Q: The target is a bacterial dinitrogenase iron-molybdenum cofactor biosynthesis domain-containing protein.

Target sequence: MKVAIPIFGPRVSPRFDYAPGLLLFKLEDGKVVESEKFSLQAWDRLQRMQKLHDLGVQTLICGGIDGHSARILSDSGIRVIAWVAGEAEEAMRCFLRGKLRPGVELCPRCRRGQRRGRRFPWE

Starting minibinder: QRSISLRRLIRLMDAAERRGLAVVGERGRLRIVPATPMMRDQYRYMKKLSRKKQKLYLAQLFKPAGIEIRDDQ

A model of the two together, with the target as the first chain:
Amino acid sequence: MKVAIPIFGPRVSPRFDYAPGLLLFKLEDGKVVESEKFSLQAWDRLQRMQKLHDLGVQTLICGGIDGHSARILSDSGIRVIAWVAGEAEEAMRCFLRGKLRPGVELCPRCRRGQRRGRRFPWE
Amino acid sequence: QRSISLRRLIRLMDAAERRGLAVVGERGRLRIVPATPMMRDQYRYMKKLSRKKQKLYLAQLFKPAGIEIRDDQ
Repeated sequence: MKVAIPIFGPRVSPRFDYAPGLLLFKLEDGKVVESEKFSLQAWDRLQRMQKLHDLGVQTLICGGIDGHSARILSDSGIRVIAWVAGEAEEAMRCFLRGKLRPGVELCPRCRRGQRRGRRFPWE
Repeated sequence: QRSISLRRLIRLMDAAERRGLAVVGERGRLRIVPATPMMRDQYRYMKKLSRKKQKLYLAQLFKPAGIEIRDDQ
């Protein structure tokens, strides 16, 4: 299974359609077996969607995305988990545990470096 | 189409953050709204970036709303 995350630096990009980079993860048996980073800076919205299809992406984890783009990707068979904010590595960890949902703020621990009565960023 | 310098935009965002508010773009205009957790997270990350990267990051948030961010003068 292939999962893609549009990124800005180490974080999930705030917008799908303007993200400068893309992380691609290949999963086998629920584990990341390969990862690859691509530049998206030279590409328009249609080219970005075509790239996701050509890469065989099955799940897109992203920040903001317009309803039209989300619909096109979903109609093409790509599962879209949108409105995710935070570190891309944490988004991938939450996804692997089946706990990533739209609008989830990731990794309060990484941001604050301490616990505030929370045990985990999911649930 | 409205435009704003990077310095002025960041100053406005700093002032909004002190009040629990956020700056958003809508149809070529800036608006002040209550800050969501996502907006606060994005602001905090943006503040850690170099000035050059701040412009690139903020352009993602404001260019779709029709707002151009100019270099500082």

A: All structures and binding effects here are computed predictions, not experimental measurements.

Q: The first mutation is P37E, in the binder's second helix, where Pro37 rests against the target's Glu105. What happens?

A: Predicted affinity rises, and this design becomes the parent. The binder shifts: Glu37 meets the target's Arg109 and Cys110, binder Met38 gains target Cys107 and Cys110, and binder Asp41 also reaches Cys107. A negative charge probably suits the neighbourhood of Arg109.

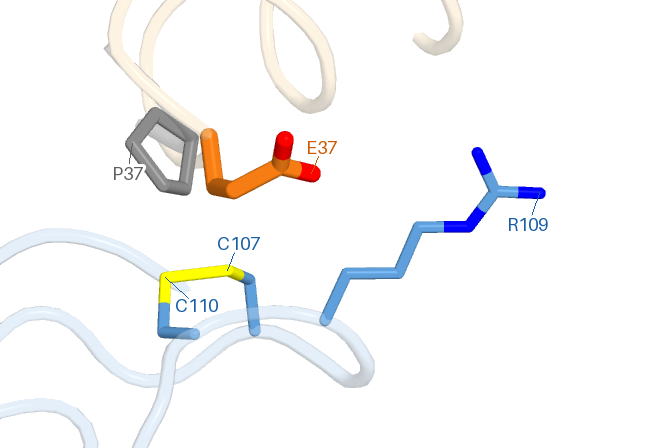
P37E near target Cys107, Arg109 and Cys110, with the old side chain in gray overlaid on the new pose, the new one in orange and target residues in blue. Each close-up shows one of several predicted models, with close polar atoms joined by dashes; only those that persist from model to model count as bonds in the text.

Q: In the third helix, Lys63 lies against the target's Tyr18. How does K63E do?

A: It comes out ahead in the prediction and is carried forward with P37E. Glu63 touches the same tyrosine, so the contacts don't explain the gain. An acid may simply be more welcome near this arginine-rich site.

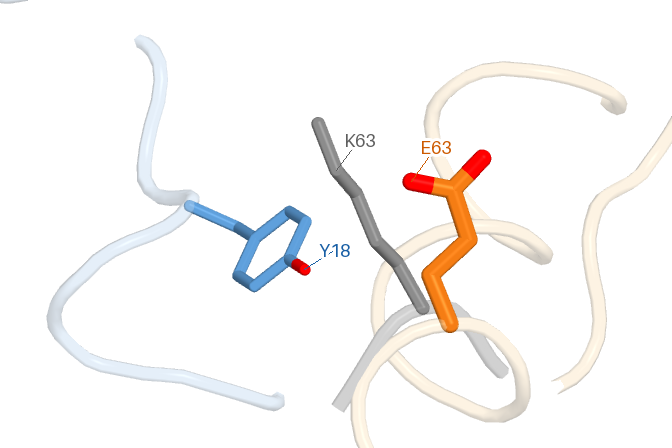
K63E beside target Tyr18.

Q: Glu37 touches target Arg109, while Asp41 forms a salt bridge with target Arg11 and touches Cys107. What about E37Q and D41T together?

A: The design is a far poorer predicted binder than the parent, with no reliable placement on the target. Removing two acids that face arginines is a plausible cause, though neither mutation can be blamed separately.

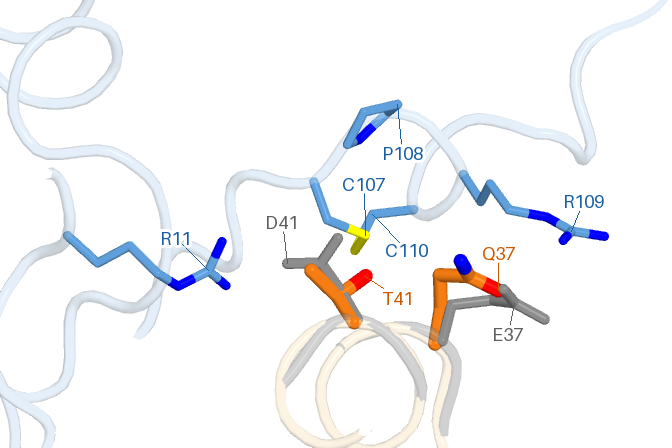
E37Q and D41T overlaid on the parent's pose, with target Arg11, Cys107 and Arg109.

Q: D41E lengthens the acid that pairs with the target's Arg11. What is the effect?

A: The predicted effect is strongly negative. Glu41 keeps both the salt bridge and the contact with target Cys107, but binder Met38 loses target Cys110. Charge alone seems insufficient, and the extra length may disturb the packing nearby.

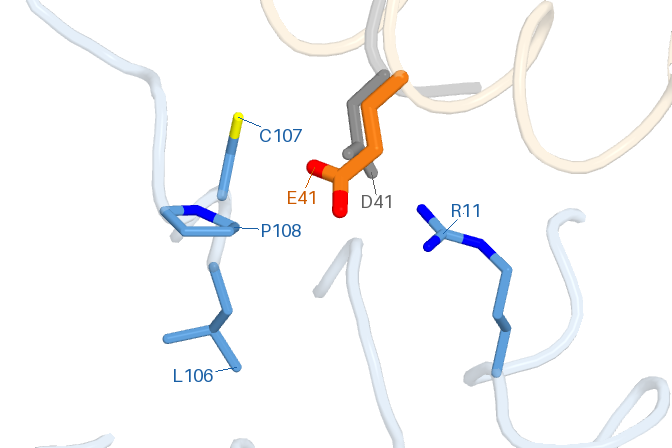
D41E with target Arg11 and Cys107.

Q: Gln60 hydrogen-bonds to the target's Ser13 and the backbone of its Arg15 and Tyr18, while nestling against Pro14, Arg15 and Tyr18. What does Q60A do?

A: It comes out behind in the prediction. Ala60 retains only the contact with Tyr18, and the missing hydrogen bonds and packing probably account for the drop.

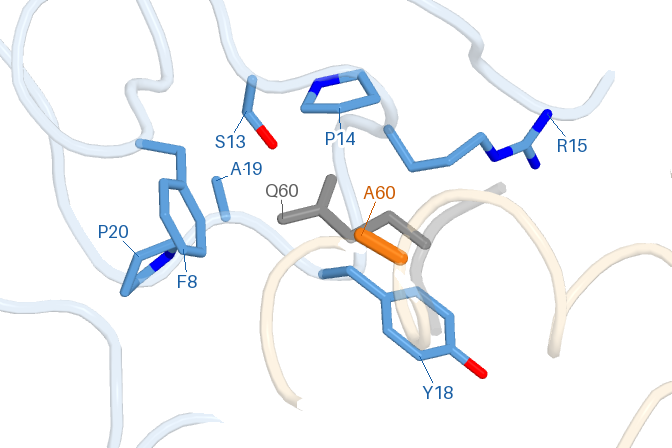
Q60A with target Ser13, Pro14, Arg15 and Tyr18.

Q: Met38 sits among the target's Ala85, Glu105, Cys107 and Cys110. How does M38F fare?

A: Predicted affinity falls sharply. The binder moves, placing Phe38 against target Gly63, Trp83 and Ala85. Its Glu37, Asp41 and Tyr45 lose target Arg109, Cys107 and Pro10 respectively, and both acids approach the like-charged Glu105. The rigid ring apparently cannot fit where flexible methionine does.

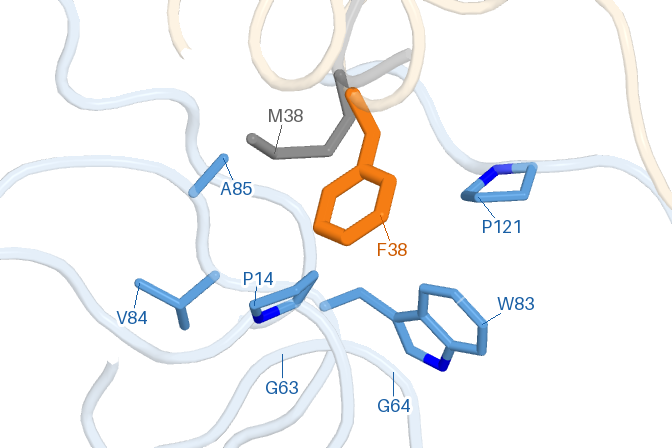
M38F with the old binder overlaid on the new pose, near target Gly63, Trp83 and Ala85.

Q: Q60F puts a ring in place of the amide bonded to target Ser13 and the nearby backbone. What follows?

A: This design is expected to be a much weaker binder, and no dependable complex emerges. Phenylalanine cannot make those hydrogen bonds, and its bulk may crowd the target's loop, which would explain why it costs more than alanine.

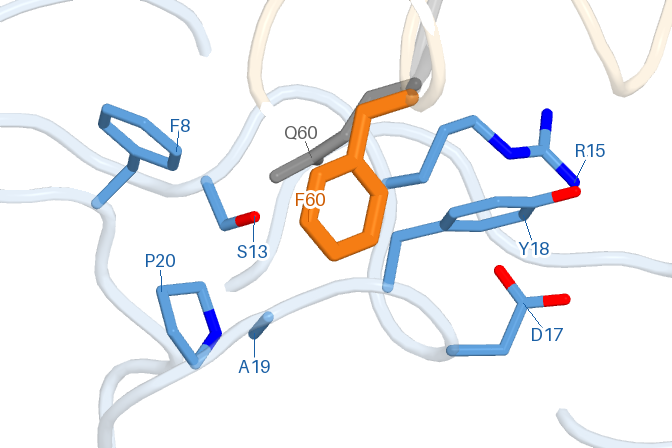
Q60F overlaid on the parent's pose, with target Ser13, Arg15 and Tyr18.

Q: And E37I, which makes the side chain beside target Arg109 hydrophobic?

A: It comes out far behind in the prediction. Ile37 touches target Arg111 instead. Binder Met38 loses target Cys110, binder Asp41 loses target Cys107, and binder Gln60 loses its bond to the backbone of target Tyr18. The glutamate may help hold this part of the interface in position.

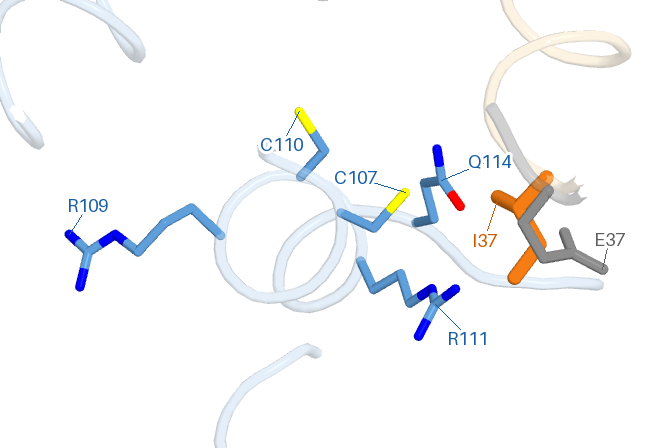
E37I with target Arg109, Cys110 and Arg111.

Q: Gln42 only grazes the target's Arg11 and Ala85. What comes of Q42V?

A: Predicted affinity falls steeply, and the binder's position becomes uncertain. Such light contacts don't explain that. Valine branches close to the backbone and is a poor helix former, so it may unsettle the second helix.

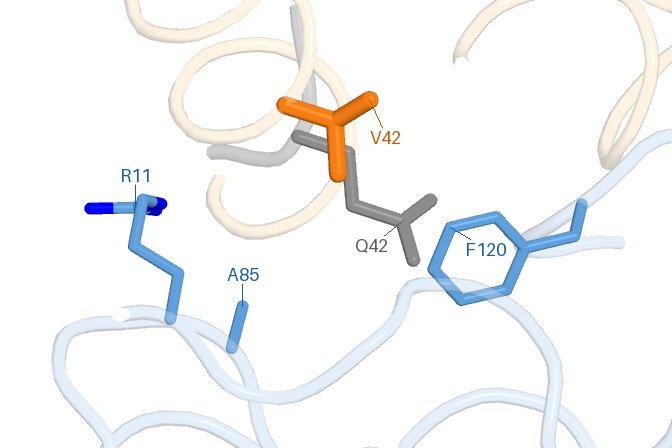
Q42V with target Arg11, Ala85 and Phe120.

Q: What about Q42R, at that same spot on the fringe of target Arg11 and Ala85?

A: Predicted affinity is about unchanged, and the parent stays. Arg42 just brushes target Arg11, Pro14 and Ala85, while binder Gln60 loses its backbone bond to target Tyr18. A long, helix-friendly side chain may be all this position needs.

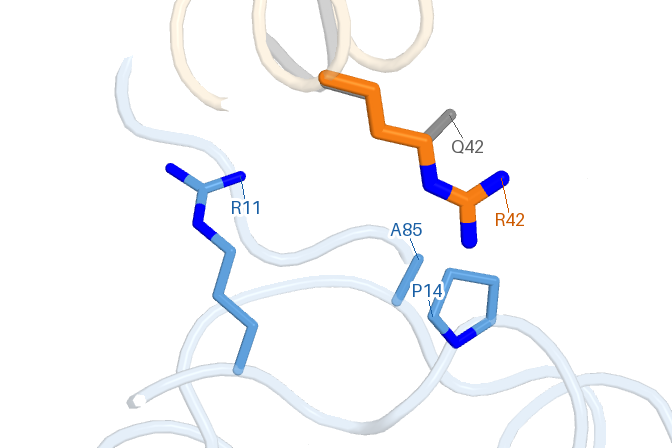
Q42R with target Arg11, Pro14 and Ala85.

Q: M38K puts a charge where methionine meets target Ala85, Glu105, Cys107 and Cys110. How does it compare?

A: It is a much poorer predicted binder, without a convincing docked arrangement. Although Glu105 offers an opposite charge, the alanine and cysteines probably prefer a nonpolar neighbour.

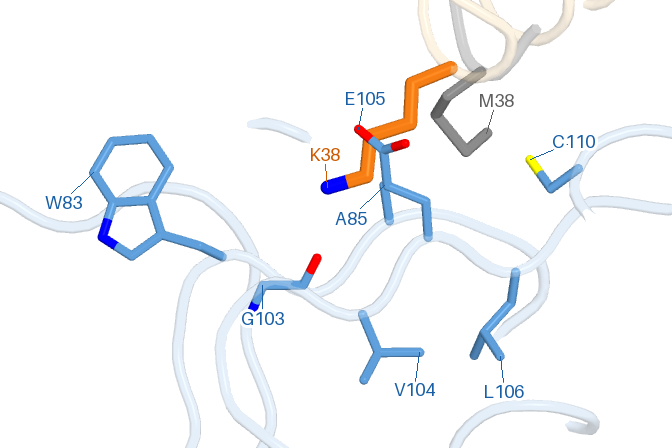
M38K overlaid on the parent's pose, with target Ala85, Glu105 and Cys110.

Q: Q60E swaps the amide that bonds to target Ser13, Arg15 and Tyr18 for an acid of similar shape. What is the result?

A: The predicted effect is large and negative. Glu60 still bonds to Ser13 and the Arg15 backbone, but loses the Tyr18 backbone bond and the packing against Arg15. Binder Glu37 and Met38 also lose target Arg109 and Cys110 respectively. The site seems to prefer a neutral amide, which can donate hydrogen bonds as well as accept them.

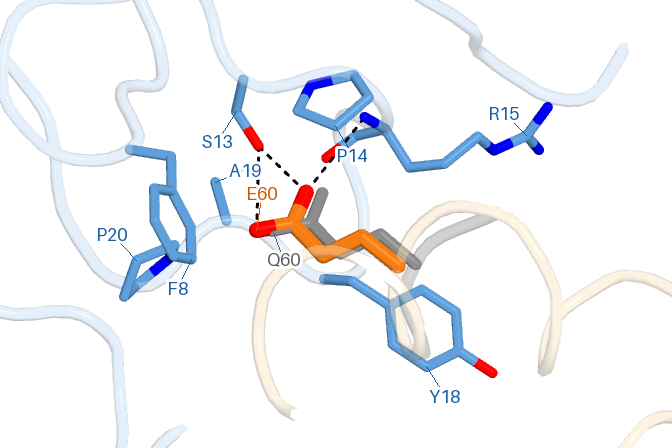
Q60E with target Ser13, Pro14, Arg15 and Tyr18.

Q: D41Q replaces the acid paired with target Arg11 with an amide. Where does that land?

A: Far behind the parent in the prediction, with no trustworthy bound structure. Glutamine cannot form the salt bridge and is longer than aspartate. Together with D41E, this suggests that the position needs a short acid.

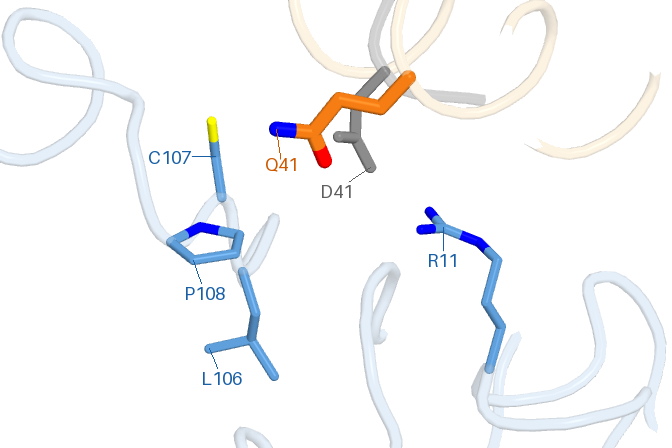
D41Q with target Arg11 and Cys107.

Q: M38N offers target Ala85, Glu105, Cys107 and Cys110 a smaller, polar partner than methionine. What happens?

A: The design is expected to be a far weaker binder. Of those partners, Asn38 keeps only Glu105, while adding target Phe120. Binder Met39 picks up target Pro121, and binder Gln60 loses its backbone bond to target Tyr18. Asparagine is probably too short and polar to fill methionine's place.

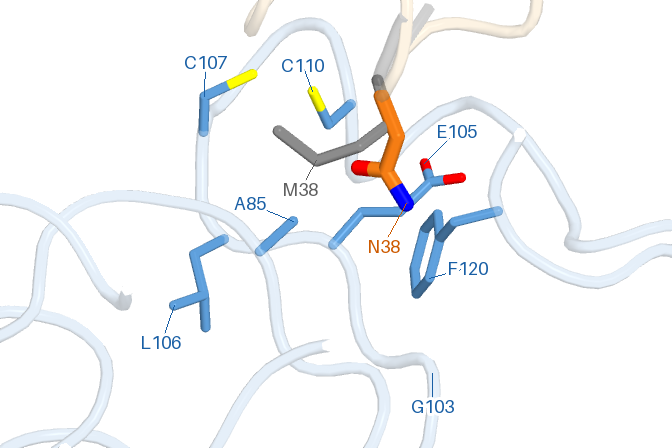
M38N with target Ala85, Glu105, Cys107, Cys110 and Phe120.

Q: Lys53, in the third helix, hardly reaches the target's Phe8. What does K53R do?

A: It comes out roughly level in the prediction and is not kept. Arg53 settles against Phe8, while binder Gln60 loses its backbone bond to target Tyr18. Closer contact here apparently adds little overall.

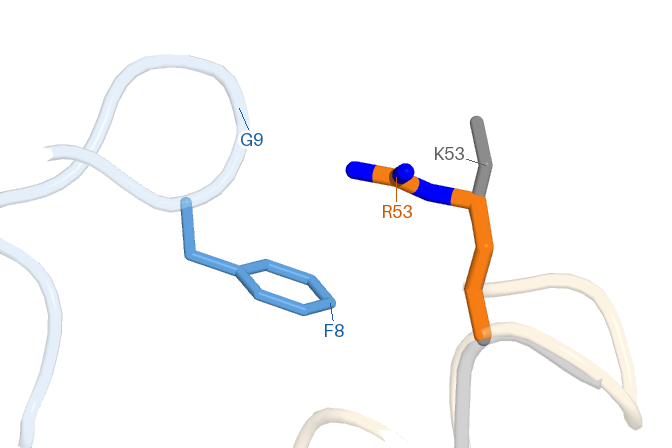
K53R with target Phe8 and Gly9.

Q: E37P trades the glutamate against target Arg109 for the original proline, now with Glu63 present. How does that go?

A: Predicted affinity falls a long way. Pro37 only skims target Cys107, and binder Gln60 loses its packing against target Arg15 and its backbone bond to Tyr18. As with isoleucine, the likely problem is the absence of an acid near Arg109.

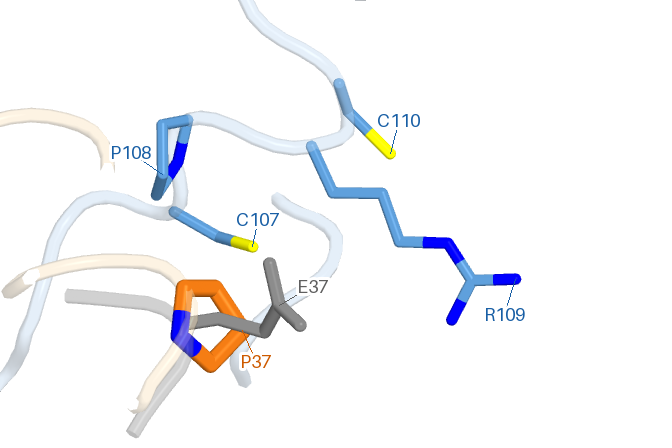
E37P with target Cys107, Arg109 and Cys110.

Q: In the third helix, Leu56 touches target Phe8 and Leu61 touches target Pro14. What about L56A with L61F?

A: This design is a better predicted binder and becomes the parent. Ala56 and Phe61 keep the same partners, and binder Gln60 loses its backbone bond to target Tyr18, so the contacts give no clear explanation. Aromatic rings often stack well on proline, which might help Phe61, but neither mutation is tested alone.

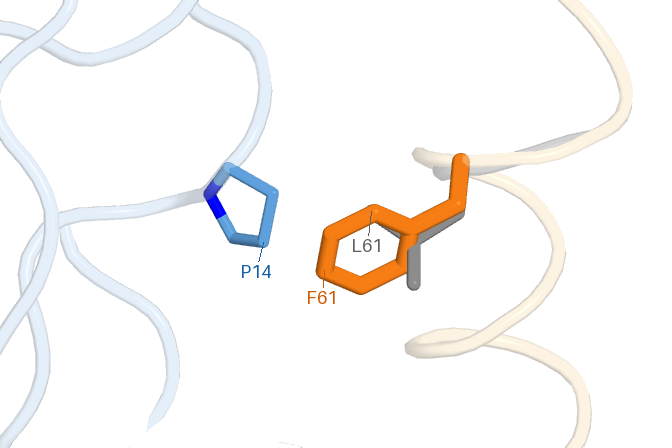
L61F beside target Pro14.

Q: Which design is best overall?

A: The one carrying P37E, L56A, L61F and K63E. It is expected to be a much stronger binder than the starting design, and its interface is modelled with confidence, including a salt bridge from its Glu37 to target Arg109.

Final sequence: QRSISLRRLIRLMDAAERRGLAVVGERGRLRIVPATEMMRDQYRYMKKLSRKKQKAYLAQFFEPAGIEIRDDQ

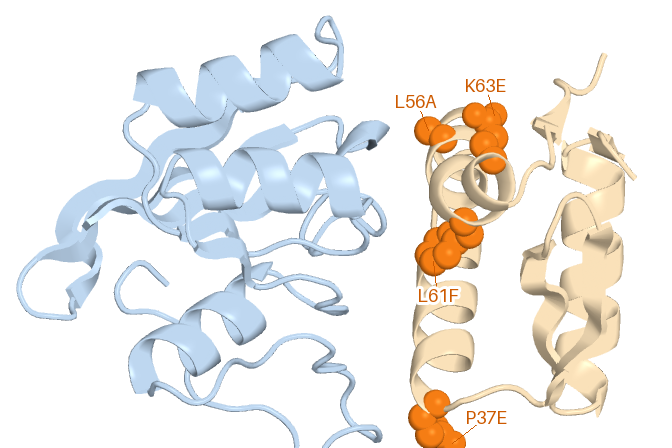
The whole final complex, with the target in pale blue, the binder in pale orange and the side chains that differ from the start as orange spheres.

Q: What does this target want from a binder?

A: The predictions favor two acids on the binder's second helix: glutamate at 37 facing target Arg109, and the shorter aspartate at 41 facing target Arg11. Between them, they favor a flexible, nonpolar methionine at 38 against the target's Ala85, Cys107 and Cys110. On the third helix, they favor neutral glutamine at 60, hydrogen-bonded to target Ser13 and the Arg15 backbone.

Around these anchors, the binder's Tyr45, Leu49, Ala56 and Tyr57 cover target Phe8, its Tyr57 and Phe61 cover target Pro14, and its Glu63 and Pro64 lie against target Tyr18. Glutamate is preferred to lysine at 63, while Ala56 and Phe61 are supported only as a pair.

Arginine at 42 or 53 makes little predicted difference. The predictions argue against removing either second-helix acid, lengthening the one at 41, putting an aromatic, charged or short polar residue at 38, placing valine at 42, or trading the amide at 60 for a methyl group, a ring or an acid.